The target was a heavy-metal-associated domain-containing protein from Croceimicrobium.

Target sequence: MQSLKFKSNIKCNGCIAKVGPELDALEGVKNWSVDLEDPNRIVSLDIEDIDVQTIKERVAKVGYSLEEI

Starting nanobody (VHH), numbered sequentially along the chain: QVQLVESGGGLVQAGGSLRLSCAASGSILSYNIMGWYRQAPGKERELVAAIYKKGGTLYADSVKGRFTISRDNAKNTVYLQMNSLKPEDTAVYYCNFLDYEPVGDDLEYYAYWGKGTPVTVSS

Structure prediction before any mutation:
Amino acid sequence: MQSLKFKSNIKCNGCIAKVGPELDALEGVKNWSVDLEDPNRIVSLDIEDIDVQTIKERVAKVGYSLEEI
Amino acid sequence: QVQLVESGGGLVQAGGSLRLSCAASGSILSYNIMGWYRQAPGKERELVAAIYKKGGTLYADSVKGRFTISRDNAKNTVYLQMNSLKPEDTAVYYCNFLDYEPVGDDLEYYAYWGKGTPVTVSS
Repeated sequence: MQSLKFKSNIKCNGCIAKVGPELDALEGVKNWSVDLEDPNRIVSLDIEDIDVQTIKERVAKVGYSLEEI
Repeated sequence: QVQLVESGGGLVQAGGSLRLSCAASGSILSYNIMGWYRQAPGKERELVAAIYKKGGTLYADSVKGRFTISRDNAKNTVYLQMNSLKPEDTAVYYCNFLDYEPVGDDLEYYAYWGKGTPVTVSS
């Protein structure tokens, strides 16, 4: 189990509503959260057996970006 | 179909706390969002909080820092801990269960609503 943090352009509840179902559907993502109060909109993921690139591509599909810290 | 059973509402003095519960049962899909909405008399129903299966949360600005949403995935139950209650929190609180499944590249959603549980915060 790896814990990773990302900067993101996720800035509102509507943005989370688009990204959240995609993250929930990824089997390798075990837990996620978004800190909307952080200026960088930090996304925290707990992952297992999944590439970071796969996650970034799935999030990009719904219009949002992740930059690994 | 999904059935929702709400509990935990009532009358409380300002500054007090309440904990709402909502248990979902029936034909539940693999992915779902659980949450709470509220409606005060003469006002539109508004989102209070929502929680995704893998832990992501949303809160209305008016409740951030005071309310905490959580869920128990084994019981398909969502909880809303409401602290530092104010008279403006007075409303009927509705449990919401948003089931969904992938269809091609899209997601299809099925929404279910509880009957509502009244919360009154006296000054």

All structures and effects on binding described here were predicted by computation, and none was measured.

The first mutant carried K54F and G56A in CDR2. Lys54 had hydrogen-bonded to the backbone of target Asp24, Leu26 and Val29, and both replaced residues had paired backbone to backbone with target Trp32. Computed binding went down sharply, and the starting design remained the template, the best design so far. No reliable pose emerged, so it could only be inferred that phenylalanine was a poor substitute for lysine's hydrogen-bonding amine.

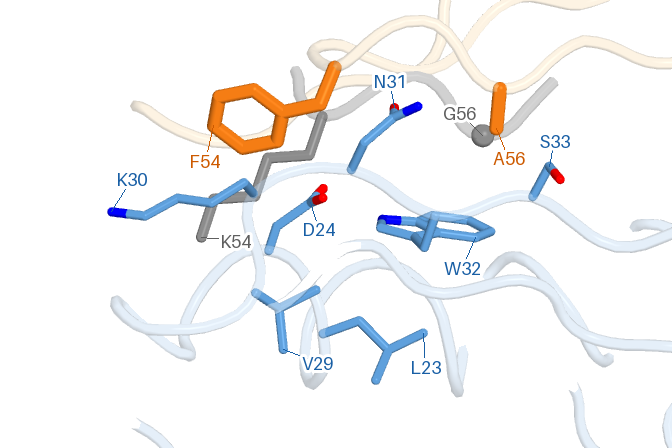
K54F and G56A near target Asp24, Val29 and Trp32, with old side chains gray, new ones orange and target residues blue. Dashes in these pictures mark polar contacts in a single prediction; the text follows the consensus of the predictions, so the two can differ.

Next came I33T in CDR1 and G56Y in CDR2. Ile33 had made no lasting contact, and Gly56 only its backbone bond to target Trp32. Predicted binding was greatly improved, and this mutant became the template. Tyr56 lay against target Ile16, Trp32, Ser33 and Val34 and hydrogen-bonded to the Val34 backbone, while Thr33 only grazed the target. Binder Lys54 traded its bond with Trp32 for one to the backbone of target Leu23. An aromatic ring bridging the target's helix and strand probably supplied the gain, although neither replacement was tested alone.

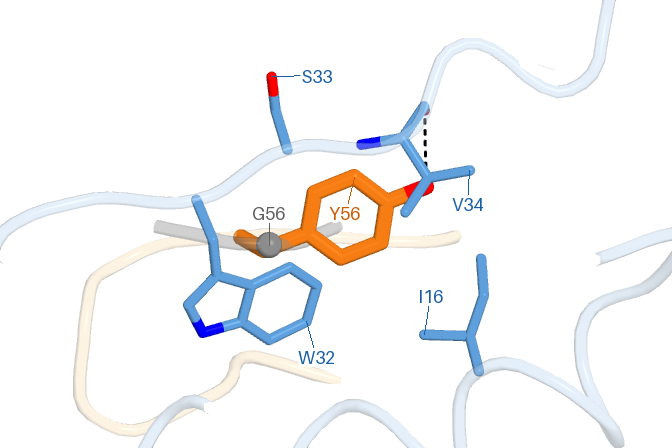
G56Y beside target Ile16, Trp32, Ser33 and Val34.

Y31F in CDR1 was paired with L107P in CDR3. Tyr31 had touched target Asp24 and Ala25 and hydrogen-bonded to Glu27, while Leu107 had rested on target Pro21 and Glu22. The pair was predicted to weaken binding greatly and was dropped. Phe31 kept the packing without the hydrogen bond, Pro107 hardly reached Glu22, and binder Asp105 and Asp106 both released target Lys61. Proline may have bent CDR3 away from the helices.

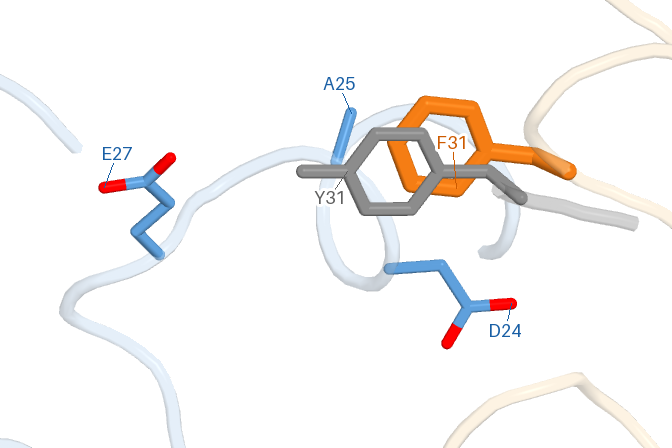
Y31F beside target Asp24, Ala25 and Glu27.

K54Y and Y100H followed. Lys54 had bonded to the backbone of target Leu23, Asp24, Leu26 and Val29, and Tyr100 in CDR3 had contacted target Pro21 and Asp24. Predicted binding was much reduced, so the template stood. Of those backbone partners Tyr54 kept only Val29, His100 shifted to target Asp24 and Ala25, and binder Tyr31 lost its contacts. A lysine amine can serve several carbonyls where a helix ends in a loop, which a tyrosine hydroxyl probably could not match.

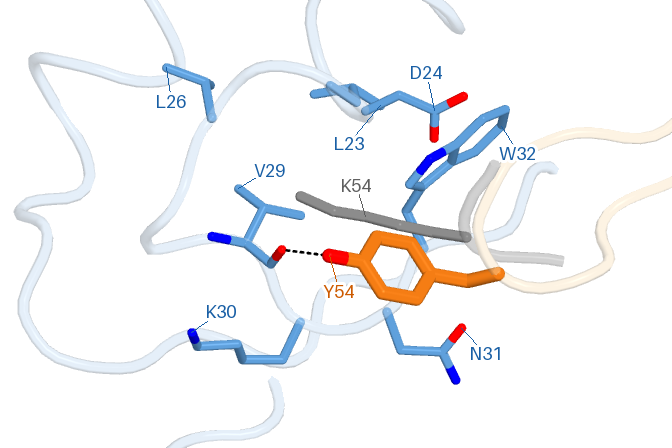
K54Y among target Leu23, Asp24, Leu26, Val29, Lys30 and Asn31.

Another mutant combined Y56G with D106E in CDR3. Tyr56 had covered target Ile16 and the strand from Trp32 to Val34, and Asp106 had formed a salt bridge with target Lys61. Computed binding went down, and neither replacement was kept. Gly56 regained the backbone bond to Trp32, while Glu106 found no steady partner despite its conserved charge. Backbone pairing apparently did not make up for the missing ring and bridge.

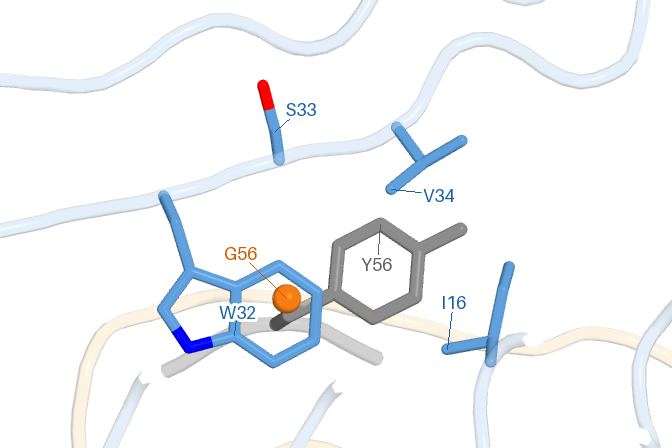
Y56G beside target Ile16, Trp32, Ser33 and Val34.

Y52I was then tried with Y56G. Tyr52 in CDR2 had sat against target Ile16, Gly20, Pro21 and Trp32, sharing Ile16 and Trp32 with Tyr56. This mutant was expected to be a far weaker binder and was set aside. It could not be placed on the target with confidence, perhaps because removing both rings stripped away the nonpolar core of the interface.

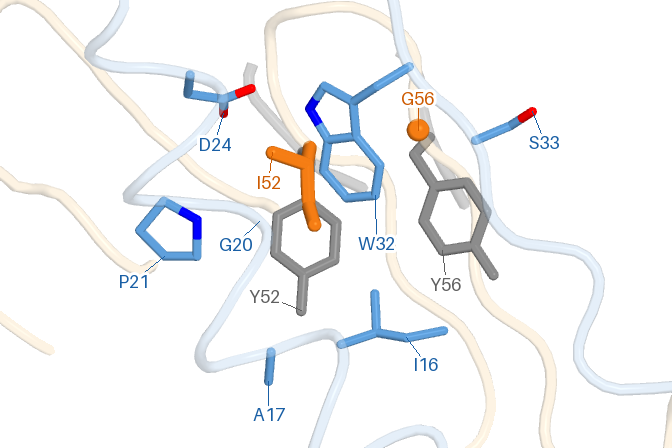
Y52I and Y56G near target Ile16, Gly20, Pro21 and Trp32.

Y100A and D106W both fell in CDR3, where Tyr100 had touched target Pro21 and hydrogen-bonded to Asp24, and Asp106 had paired with target Lys61. Predicted binding was reduced, leaving the template as it was. Ala100 no longer held the target, and Trp106 merely brushed Lys61. Binder Tyr52 gained hydrogen bonds to the backbone of target Ile16 and Ala17, but these seemingly did not offset the lost cover over Pro21.

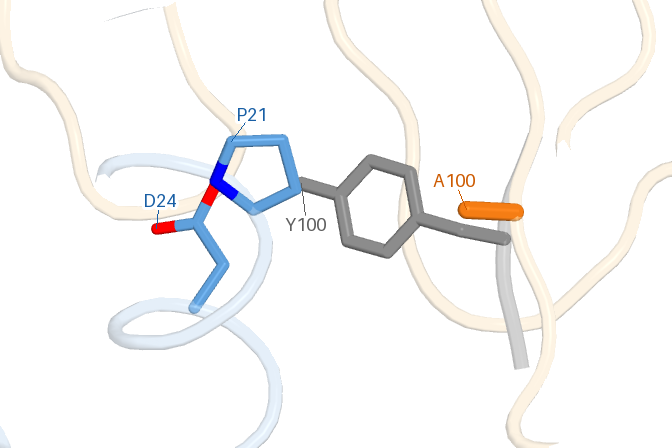
Y100A beside target Pro21 and Asp24.

T33S in CDR1 came with Y109F in CDR3. Thr33 had skimmed target Pro21 and Asp24, and Tyr109 had leaned on Pro21. Predicted binding was essentially unchanged, and the template was retained. Ser33 made no steady contact, whereas Phe109 still lay on Pro21. Neither the threonine methyl nor the tyrosine hydroxyl appeared to contribute much.

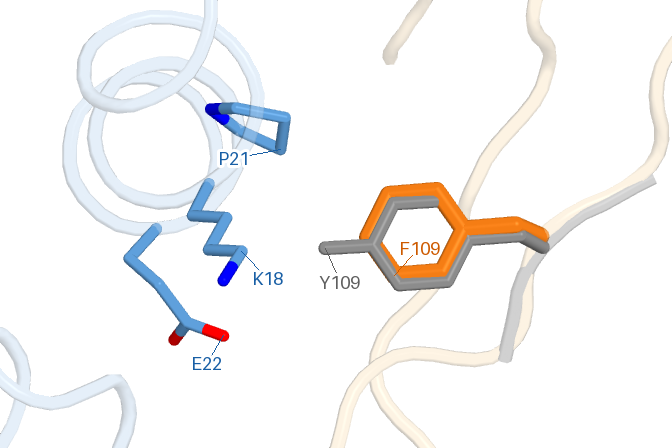
Y109F near target Lys18, Pro21 and Glu22.

Y52I and K53R altered neighbours in CDR2. Tyr52 had spanned target Ile16, Gly20, Pro21 and Trp32, and Lys53 had met target Asp24 through packing and a backbone hydrogen bond. Together they were predicted to diminish binding severely and were discarded. Ile52 reached only Trp32, Arg53 bonded to the Asp24 backbone, and binder Lys54 lost some of its hydrogen bonding. A short, branched side chain probably could not lie across the flat helix surface at Gly20 as a ring did.

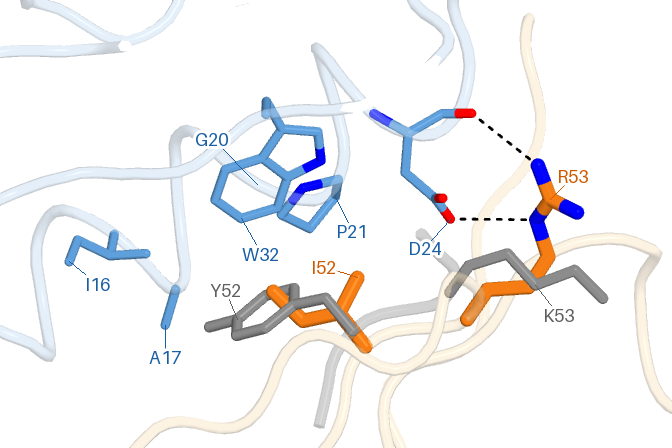
Y52I and K53R near target Ile16, Gly20, Pro21, Asp24 and Trp32.

S30R in CDR1 and Y109E in CDR3 each introduced a charge. Ser30 had lacked a steady contact, and Tyr109 had touched target Pro21. Computed binding went up, making this mutant the template. Arg30 formed a salt bridge with target Glu27, while Glu109 had no lasting partner. Binder Leu107 extended onto target Ala25, and Tyr100 lost its hydrogen bond to target Asp24. A positive charge near this acidic patch plausibly helped, though a resettled CDR3 may also have mattered.

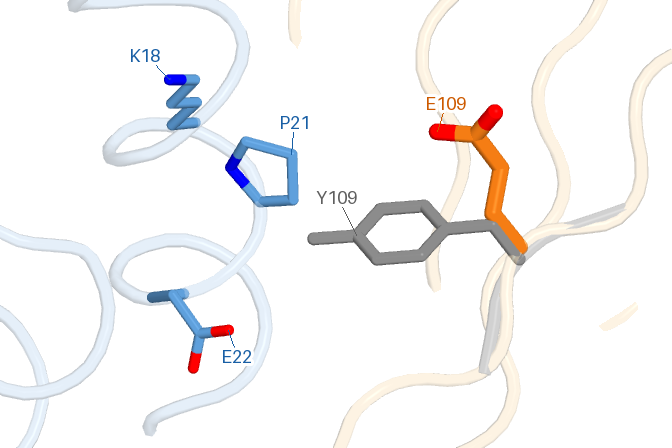
Y109E near target Lys18, Pro21 and Glu22.

On that template, K53H and Y100K replaced residues that had contacted target Asp24 and Pro21, respectively. The mutant was expected to be a weaker binder and was not kept. His53 and Lys100 preserved those contacts, but binder Asp106 lost its bridge to target Lys61. The contacts explained little here, although a flexible lysine may have covered proline less well than an aromatic ring.

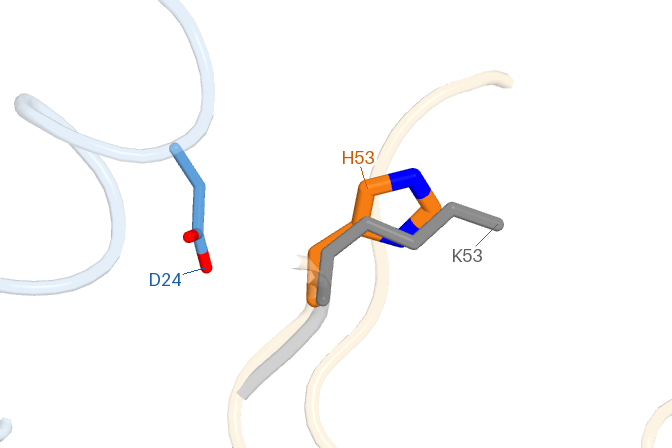
K53H beside target Asp24.

R30K was combined with Y52L. Arg30 had paired with target Glu27, and Tyr52 had lain over target Ile16, Gly20, Pro21 and Trp32. Computed binding went down steeply, and the template stayed. Lys30 made no steady contact, Leu52 retained only Gly20 and Trp32, and binder Lys54 lost its bond to target Leu23. Like isoleucine, leucine seemed unable to span the helix face, though the change at position 30 may have added to the cost.

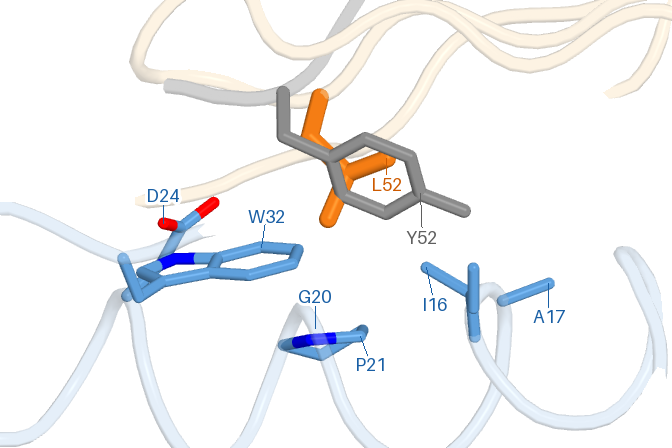
Y52L near target Ile16, Gly20, Pro21 and Trp32.

The next replacements were Y31D and D106T. Tyr31 had contacted target Asp24, Ala25 and Glu27, and Asp106 had bridged to target Lys61. Predicted binding stayed about the same, and the mutant was not adopted. Asp31 only brushed Asp24 and Ala25, and Thr106 scarcely met Lys61. Since both sets of contacts faded at no clear cost, they were probably peripheral, and loss of the Lys61 bridge was unlikely by itself to explain earlier declines.

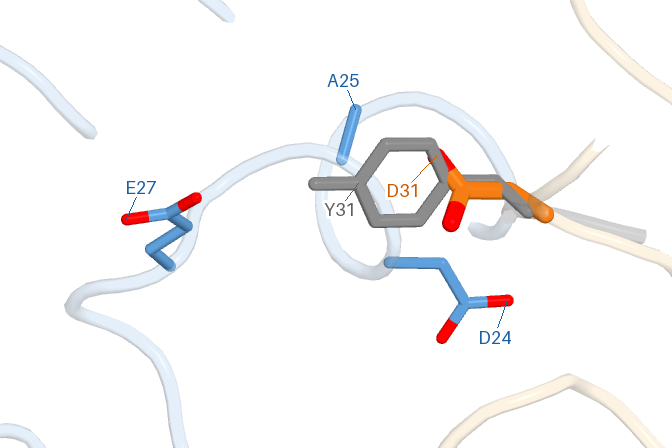
Y31D beside target Asp24, Ala25 and Glu27.

Y31H was tested with Y56G. Tyr31 had met target Asp24, Ala25 and Glu27, while Tyr56 had covered target Ile16 and the Trp32 strand. This combination was predicted to weaken binding markedly and was dropped. His31 touched Ala25 and bonded to the Asp24 backbone. Gly56 and binder Lys54 reverted to backbone pairing with Trp32, and Lys54 let go of target Leu23. Because position 31 had tolerated aspartate, the missing ring at 56 was the likelier cause.

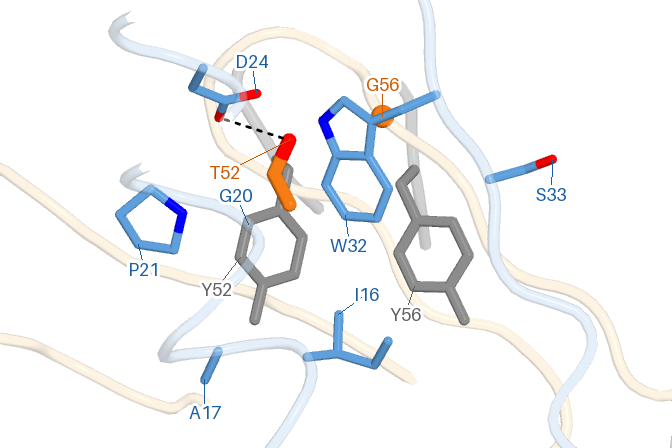
Y52T and Y56G near target Ile16, Gly20, Pro21 and Trp32.



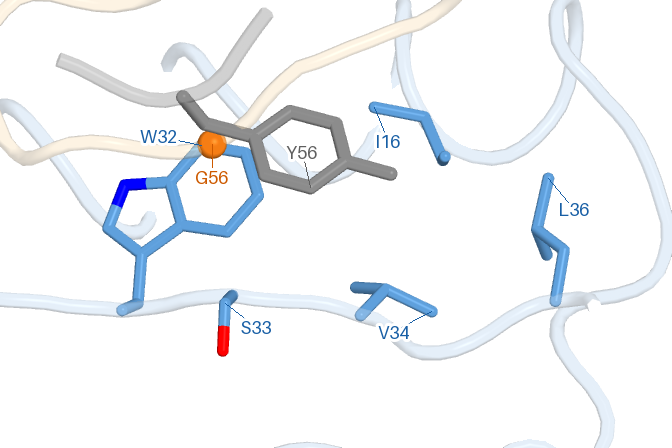
Y56G beside target Ile16, Trp32, Val34 and Leu36.

Y31F and Y52F each removed a hydroxyl. Tyr31 had touched target Asp24 and Ala25 and bonded to Glu27, and Tyr52 had covered target Ile16, Gly20, Pro21 and Trp32. The pair was predicted to boost binding and was taken into the template. Phe31 added target Pro21 to its packing and Phe52 added target Ala17, although neither Phe31 nor binder Arg30 now held Glu27. Less polar rings probably suited this largely nonpolar helix face. By contrast, Y52T with Y56G, tried just before Y31H with Y56G, had removed both CDR2 rings from the preceding template, greatly reduced predicted binding and given no reliable pose, and had been discarded.

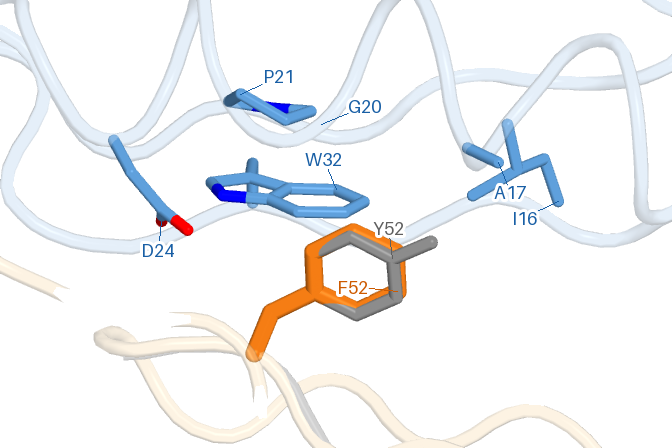
Y52F near target Ile16, Ala17, Gly20, Pro21 and Trp32.

T33W and Y100L came next. Thr33 had grazed target Pro21, and Tyr100 had rested against it. Predicted binding was strongly reduced, so neither was carried forward. Trp33 reached target Ala17 and Leu100 stayed on Pro21, but binder Phe31 lost its hold on target Pro21, Asp24 and Ala25. The bulky tryptophan may have pushed CDR1 off the helix, and losing the ring at 100 may also have been costly.

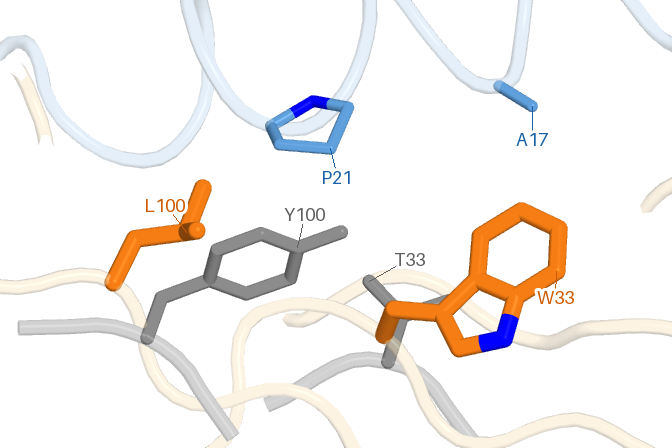
Y100L and T33W beside target Ala17 and Pro21.

Y56W was paired with L107P. Tyr56 had contacted target Ile16, Trp32, Ser33 and Val34, and Leu107 had lain along target Pro21, Glu22 and Ala25. Computed binding went far down, and the template was kept. Trp56 preserved the tyrosine's contacts and added target Leu36, whereas Pro107 only skimmed target Glu22 and Arg58. Binder Phe31 lost Pro21, and Phe52 lost Ile16. Proline again seemed to pull CDR3 off the helix, though crowding by the larger ring could not be excluded.

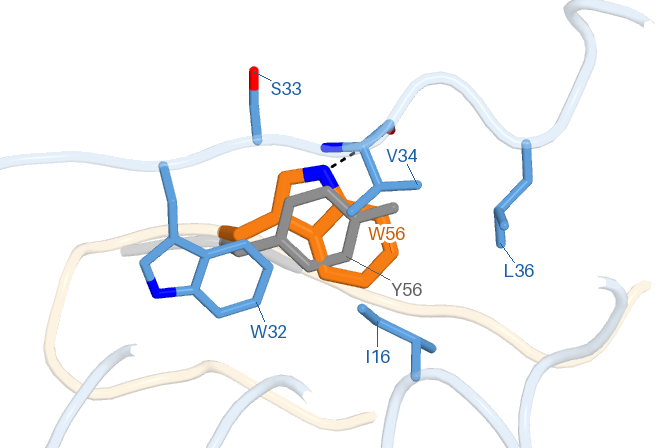
Y56W beside target Ile16, Trp32, Val34 and Leu36.

The best design overall carried S30R, Y31F, I33T, Y52F, G56Y and Y109E. It was expected to be a far stronger binder than the starting nanobody, and its interface was modelled with confidence.

Final sequence: QVQLVESGGGLVQAGGSLRLSCAASGSILRFNTMGWYRQAPGKERELVAAIFKKGYTLYADSVKGRFTISRDNAKNTVYLQMNSLKPEDTAVYYCNFLDYEPVGDDLEEYAYWGKGTPVTVSS

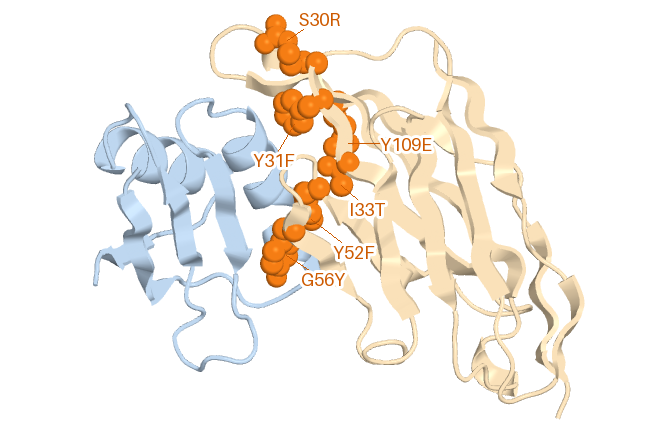
The final complex, with the target pale blue, the binder pale orange and side chains that differ from the start as orange spheres.

For this target, the predictions favored an interface carried by three CDR2 residues. Binder position 52 called for an aromatic ring, phenylalanine in the best design, lying across target Ile16, Ala17, Gly20, Pro21 and Trp32. Position 56 suited tyrosine, which joined target Ile16 to the strand and bonded to the Val34 backbone. Position 54 suited lysine, whose amine could engage the target backbone from Leu23 to Val29. Around that core, binder Phe31, Tyr100 and Leu107 covered target Pro21 and its neighbours, with a small residue at 33.

Binder positions 31, 106 and 109 appeared more tolerant, and the salt bridges to target Glu27 and Lys61 seemed dispensable. The predictions disfavored mutants with a non-aromatic residue at 52 or 100, an aromatic at 54, glycine at 56, tryptophan at 33 or proline at 107. Because replacements always came in pairs, each of these preferences remained an inference.